The target was the MH1 domain of rat Mothers against decapentaplegic homolog 7 (Smad7).

Target sequence: KAVRGAKGHHHPHPPSSGAGAAGGAEADLKALTHSVLKKLKERQLELLLQAVESRGGTRTACLLLPGRLDCRLGPGAPASAQPAQPPSSYSLPLLLCKVFRWPDLRHSSEVKRLCCCESYGKINPELVCCNPHHLSRLCELESP

Starting antibody Fv, with heavy (HC) and light (LC) chains each numbered sequentially: VH: QITLKESGPTLVKPTQTLTLTCTVSGFSLTTYSVHWIRQPPGKALEWLGVIWYNDSKDYNAAFMSRLTITKDNSKNQVVLTMNNMDPVDTATYYCAREDARTQWLDYWGQGTLVTVSS VL: DIQMTQSPSSLSASVGDRVTITCKASQDITDDLAWYQQKPGKAPKLLIYDADKLHTGVPDRFSGSGYGTDFTFTISSLQPEDIATYFCQQGKYDTATFGQGTKLEIK

Predicted starting complex, target first:
């Protein structure tokens, strides 16, 4: 099974994760994820891989990236605060949580940051931790 | 105000160990990574190594057998140790911060000239 | 082990001239390249980051371009205060690598 965009150098996510009607949105997410991962420096990608491979079973380092990196799906508009609709852009921490942990994640209000993380309790930090295992999901109705 | 300042001996004899301290102000070593770079007189910049914000380290392969970088986050200090100094190691030594926004070396210390001679 | 090669090693130009310096990487580094200015007796100063973005406070006569392995740094109209050595640096890989430098003089 291909890993969704995690490695940045491998073949794309298999198309099996949704109904055919959702295929365009999933392809856009894959392209966005690949674009983001390709831009990561070697060290940043190494830290991300350590986090993903741990599956949360061991502590892994913060992955600190500029907090202003927003990731857009499709043209234009700023991300919506509305919880029932996917945002037109994702914050990078939210994108990586969606890609590697919870594919049905929609918005930042569904997650909270763990207290072990350097970004815990910080408002609009210049660098934000994007380690997906430094966030937990507030609603776990569908177990991973 | 963001500053970095290198301190340590300016004269070292061959075979001795050099220890330089970079003292930083205006930013946290738990958030920003610090690099060491040297420049022999009249020559190009030579990257020596980095200590990352999470305490991981990387070194230039040409120096890794005799080079150690450590830090103390609470004292705002990054320490370079280089064993078995030789006259060819005479250079100005700089520490520099990797900027969070650009991820490039935006603030440098003034540098310290270390001369290695008998 | 990535190599960064600058051309030329030295350059003389007149005030007002357009100056171009190139940097070639031995491997694809995408746009992870910066340009630094170093005046005599001083530490280097960041001018351009991510190949083409101007660092805060840098005059707009400085610019950069490139992607992959071939990069160009340009001063559109040379000023007397631009006497310096200019270095490129790759930041894609863990071992930061500098070019050998280009010494710029005004004739």

Every structure and effect on binding described here was predicted by computer, not measured.

Round 1 introduced HC Trp52Tyr + LC Asp94Asn. The tryptophan rested against target Arg43, while the aspartate touched target Glu42 and Arg43 and lay near the like charges of Glu42 and Glu46. The predicted effect on binding was neutral, and the starting design remained the baseline. HC Tyr52 still packed against Arg43, and LC Asn94 replaced the repulsion with a hydrogen bond to Glu46. A smaller aromatic ring seemed acceptable, and easing the charge conflict brought no evident benefit in this pairing.

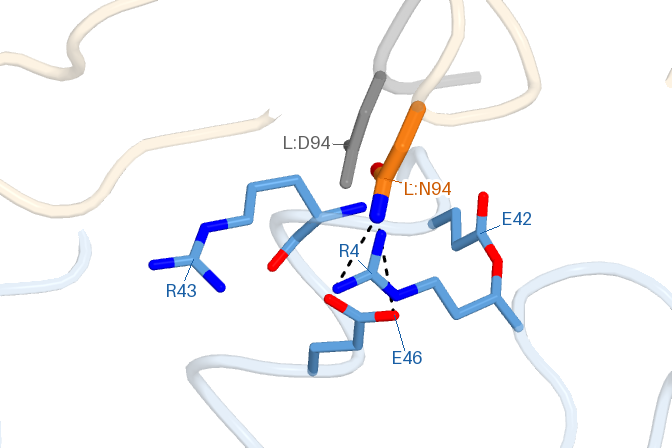
LC Asp94Asn with target Arg4, Glu42, Arg43 and Glu46, showing the old side chain in gray, the new one in orange and target residues in blue. Throughout, dashed lines are the polar contacts of just the one model drawn; the text goes by what most predictions agree on, which may be fewer bonds.

Round 2 tried LC Asp32Trp, replacing a residue that formed a salt bridge with target Lys41. With this mutation in place, the binder matched the baseline in predicted binding, and the change was not kept. The tryptophan could not be placed reliably, so the contacts offered no explanation.

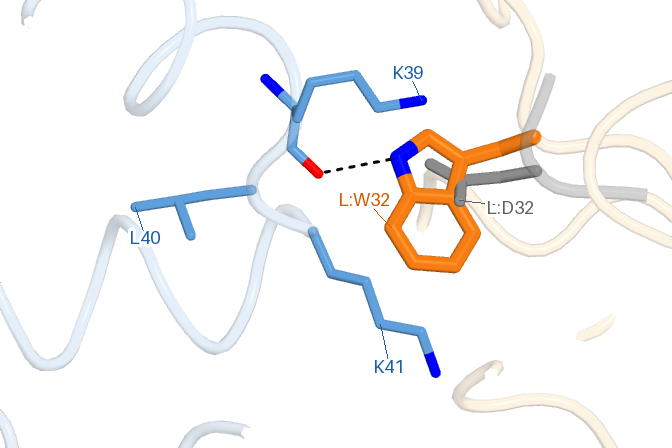
LC Asp32Trp with target Lys39, Leu40 and Lys41.

Round 3 combined HC Thr31Ile + HC Gln103Ser. The threonine grazed target Leu64 and Leu127, while the glutamine lay against target Lys41 and Pro66 and hydrogen-bonded to Gln44. Against the baseline, the pair likely tied on modeled binding and was set aside. HC Ile31 packed against Leu64, but the short HC Ser103 reached only Lys41. A hydrophobic gain at one position may have offset losses at the other.

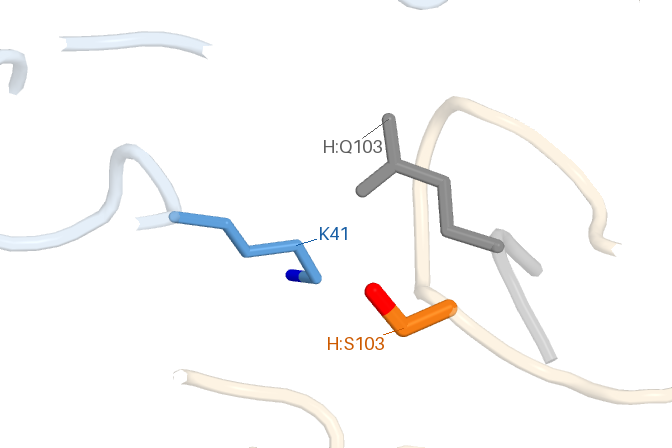
HC Gln103Ser with target Lys41, the old binder superimposed on the new pose.

Round 4 modeled HC Thr31Tyr + HC Tyr53Met. The threonine made only glancing contacts, whereas HC Tyr53 leaned on target Leu64 and hydrogen-bonded to the backbone of Cys62 and Leu64. The pair appeared to leave predicted binding unaffected and was dropped. Both new residues packed against Leu64, and HC Tyr31 hydrogen-bonded to target Lys122, possibly compensating for the backbone bonds that methionine did not make.

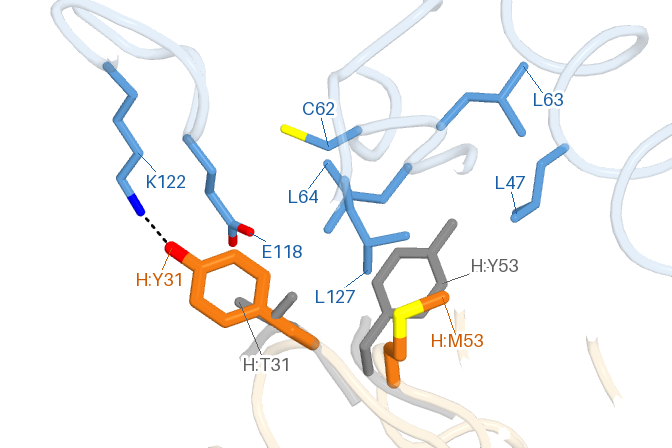
HC Thr31Tyr + HC Tyr53Met with target Leu47, Cys62, Leu63, Leu64, Glu118, Lys122 and Leu127.

Round 5 added two acids, HC Arg101Glu + LC Gly91Asp. The arginine sat near the like charge of target Arg68, and the glycine backbone hydrogen-bonded to target Lys41. The computed effect on binding was neutral, so the baseline stood. LC Asp91 formed a salt bridge with Lys41. HC Glu101 bonded to Arg68 through its backbone but came close to target Glu126. With both charges nearby on the target, the reversal probably traded one repulsion for another.

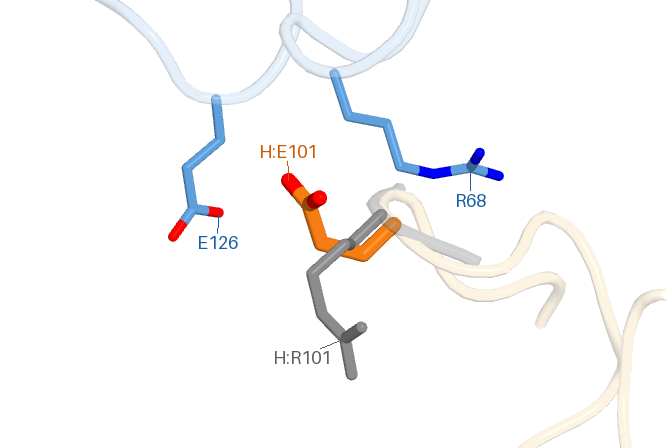
HC Arg101Glu with target Arg68 and Glu126.

Round 6 tested HC Tyr53Trp alone, replacing the ring that touched target Leu64 and bonded to the backbone of Cys62 and Leu64. With tryptophan in place, the binder was predicted to match the baseline, which was retained. HC Trp53 kept the Leu64 packing without the hydrogen bonds, as methionine had. This suggested that covering Leu64 with a bulky side chain was sufficient here.

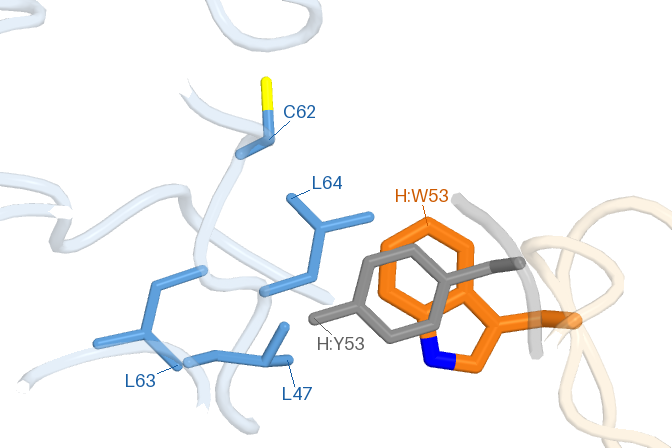
HC Tyr53Trp with target Leu47, Cys62, Leu63 and Leu64.

Round 7 paired HC Asn54Glu + HC Gln103Asn. The asparagine only brushed target Arg43, Leu47 and Ala61, and the glutamine contacted target Lys41, Gln44 and Pro66. Against the baseline, the pair likely won on predicted binding, and it became the new baseline. In a shifted pose, HC Glu54 formed a salt bridge with Arg43 and packed against Leu47 and Ala61, while HC Asn103 stayed on Lys41. HC Thr30 also gained a hydrogen bond to target Glu118, and HC Arg101 a salt bridge to target Glu126. Glutamate's length and charge plausibly suited a nonpolar patch beside an arginine, though neither mutation was tested alone.

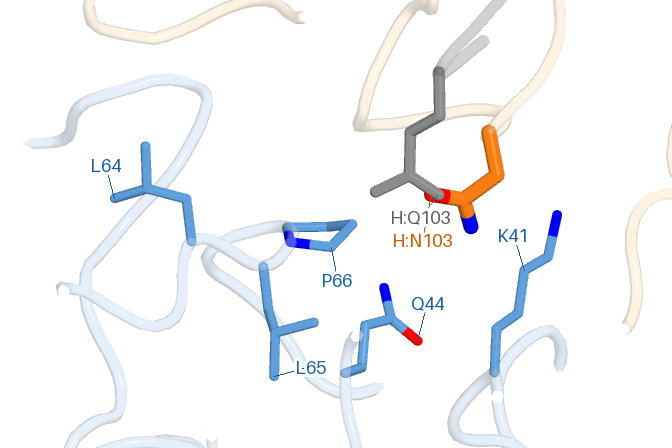
HC Gln103Asn with target Lys41, Gln44, Leu64, Leu65 and Pro66.

Round 8 made LC Asp31Arg + LC Asp94Tyr. LC Asp31 had no lasting contact in this baseline, while LC Asp94 still touched target Glu42 and Arg43, close to Glu46. The modeled pair appeared to leave binding unchanged and was not adopted. Neither new residue engaged the target consistently, but salt bridges appeared from LC Asp50 to target Lys41 and from LC Lys92 to Glu42. Removing LC Asp94 took away repulsion along with useful contacts, which may have balanced out.

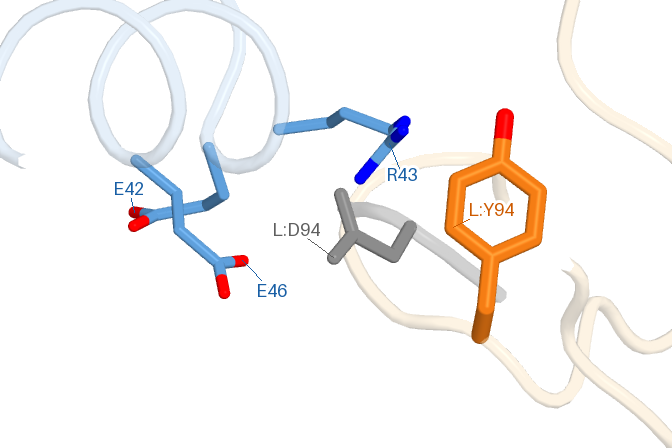
LC Asp94Tyr with target Glu42, Arg43 and Glu46.

Round 9 shortened two side chains with HC Glu54Asp + HC Asn103Gly. The glutamate engaged target Arg43, Leu47 and Ala61, and the asparagine rested on target Lys41. The predicted effect on binding was negative, and the pair was discarded. HC Asp54 kept the salt bridge and the Ala61 contact but fell short of Leu47, while HC Gly103 scarcely reached Lys41. Reduced packing at either site could have been responsible, as could the flexibility that glycine gives a loop.

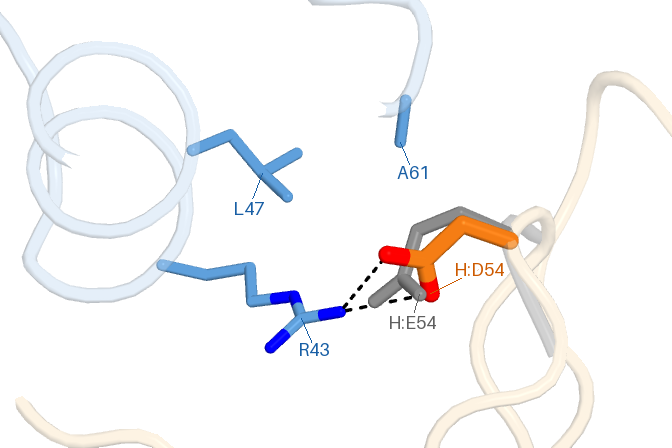
HC Glu54Asp with target Arg43, Leu47 and Ala61, the old binder superimposed on the new pose.

Round 10 introduced HC Asp106Gly at a CDR-H3 position with no persistent target contact. With this mutation in place, the binder outperformed the baseline in predicted binding and replaced it. The glycine made no steady contact either. Elsewhere, HC Ala100 gained packing against target Glu126, while other contacts disappeared, including the HC Arg101 salt bridge to that residue. The gain belonged to this single mutation, but the contacts did not explain it. An altered loop shape or the removal of a negative charge may have helped indirectly.

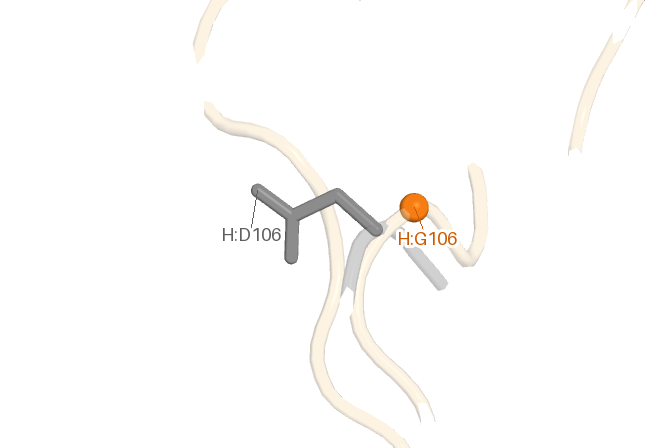
HC Asp106Gly, with no target residue near enough to be drawn.

Round 11 tried HC Arg97Met, where the arginine only skimmed target Glu126. Against the baseline, it likely tied on computed binding and was left behind. The methionine had no stable target contact, and Glu126 exchanged a hydrogen bond from HC Tyr32 for a salt bridge from HC Arg101. HC Arg97 therefore seemed to contribute little directly.

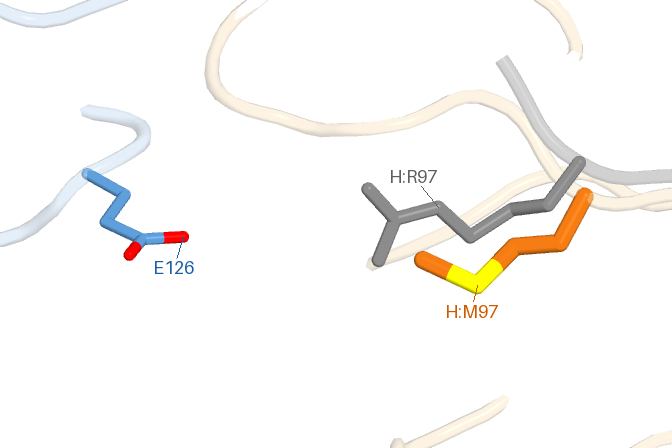
HC Arg97Met with target Glu126.

Round 12 modeled HC Glu54Tyr + LC Tyr93Lys. The glutamate bridged to target Arg43 and lay against Leu47 and Ala61, while LC Tyr93 rested on target Glu42. The pair appeared to enhance predicted binding slightly and became the baseline. HC Tyr54 kept both nonpolar contacts and hydrogen-bonded to Arg43, whereas LC Lys93 found no regular partner. The pose shifted, adding salt bridges from HC Asp58 to Arg43 and from LC Asp32 and LC Asp50 to target Lys41. These may have supplied the small gain, which could not be assigned to either mutation.

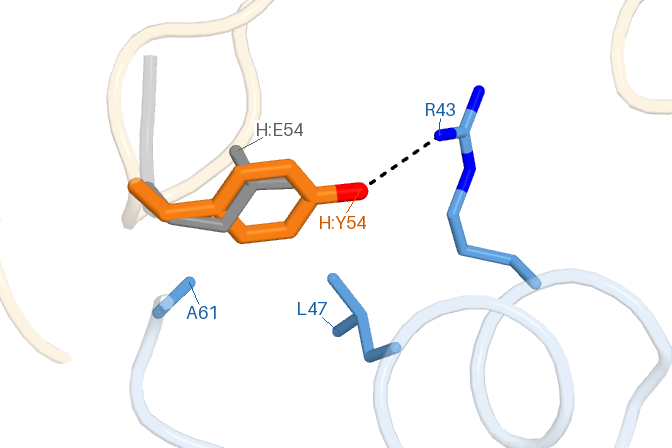
HC Glu54Tyr with target Arg43, Leu47 and Ala61.

Round 13 combined HC Tyr54Glu + HC Arg101Ile. The tyrosine contacted target Arg43, Leu47 and Ala61, and the arginine by then had no steady partner. The expected effect on binding was neutral, leaving the baseline unchanged. HC Glu54 recovered its Arg43 salt bridge and kept the packing, while HC Ile101 made no lasting contact. The pose moved again, and the salt bridges gained in the previous round were lost. Glutamate and tyrosine seemed to be comparable ways of occupying this site.

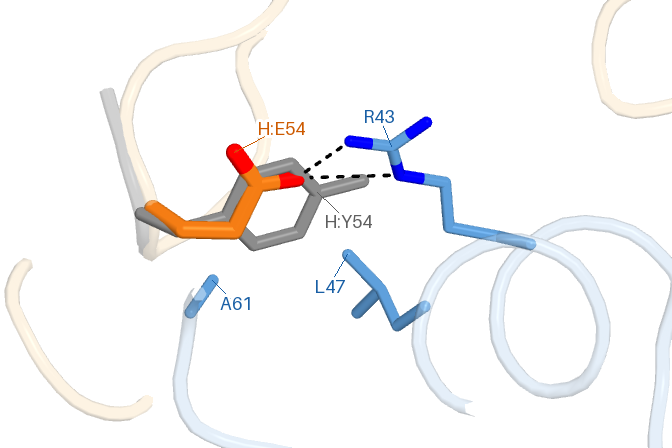
HC Tyr54Glu with target Arg43, Leu47 and Ala61.

Round 14 introduced HC Trp52Asp + HC Tyr54Asn. The tryptophan lay against target Arg43, and the tyrosine hydrogen-bonded to that arginine while covering Leu47 and Ala61. With the pair in place, the binder was predicted to underperform the baseline by a wide margin, and it was rejected. In a shifted pose, HC Asp52 formed a salt bridge with Arg43, HC Asp58 lost its own, and HC Asn54 touched only Ala61. The new charge pair apparently could not replace the packing of two aromatic side chains, although each mutation's share remained unknown.

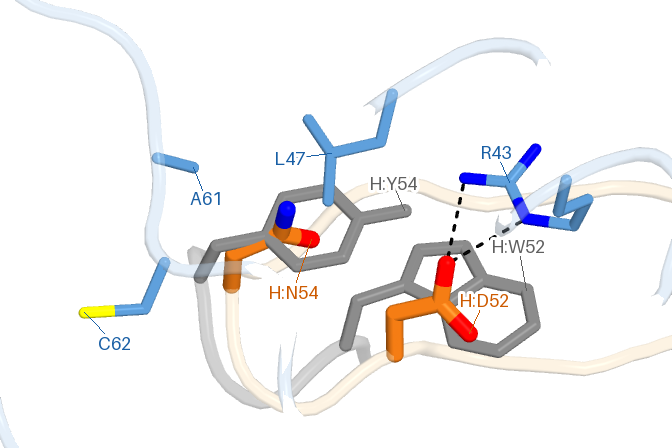
HC Trp52Asp + HC Tyr54Asn with target Arg43, Leu47, Ala61 and Cys62.

The best design was the round 12 baseline, carrying HC Asn54Tyr + HC Gln103Asn + HC Asp106Gly + LC Tyr93Lys. It was predicted to bind far better than the starting design, with moderate confidence in its modeled interface.

Final sequence: VH: QITLKESGPTLVKPTQTLTLTCTVSGFSLTTYSVHWIRQPPGKALEWLGVIWYYDSKDYNAAFMSRLTITKDNSKNQVVLTMNNMDPVDTATYYCAREDARTNWLGYWGQGTLVTVSS VL: DIQMTQSPSSLSASVGDRVTITCKASQDITDDLAWYQQKPGKAPKLLIYDADKLHTGVPDRFSGSGYGTDFTFTISSLQPEDIATYFCQQGKKDTATFGQGTKLEIK

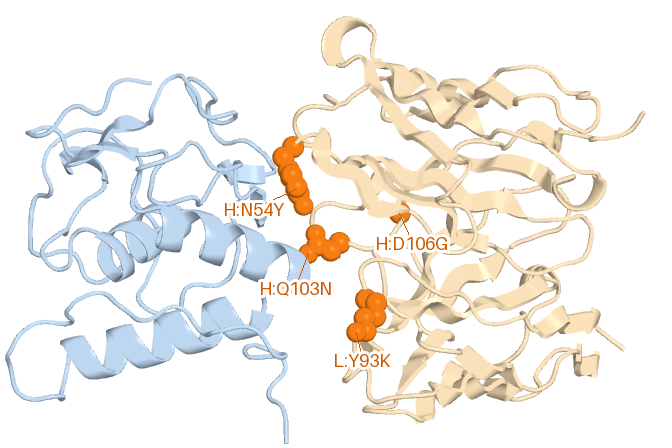
The final complex, with the target in pale blue, the binder in pale orange and side chains that differ from the start as orange spheres.

The predictions favored a binder whose CDR-H2 covered target Arg43 and the nonpolar surface of Leu47, Ala61 and Leu64. That meant an aromatic residue at HC 52, a bulky one such as tyrosine, tryptophan or methionine at HC 53, and glutamate or tyrosine at HC 54, long enough to reach Leu47 while bonding to Arg43. Alongside these, HC Thr30 bonded to target Glu118, HC Thr31 touched Leu64, and HC Tyr32 and HC Ala100 met target Glu126 and Leu127. Aspartates at HC 58 and LC 94 paired with Arg43, and those at LC 32 and LC 50 with target Lys41, although LC 32 and LC 94 had tolerated replacement in earlier baselines. In CDR-H3, glycine was preferred to aspartate at HC 106, apparently for indirect reasons.

The predictions disfavored a short side chain at HC 54 combined with either aspartate at HC 52 or glycine at HC 103. Both combinations lost modeled binding despite having a salt bridge to target Arg43, suggesting that matching this target's charges was not enough without the packing around them.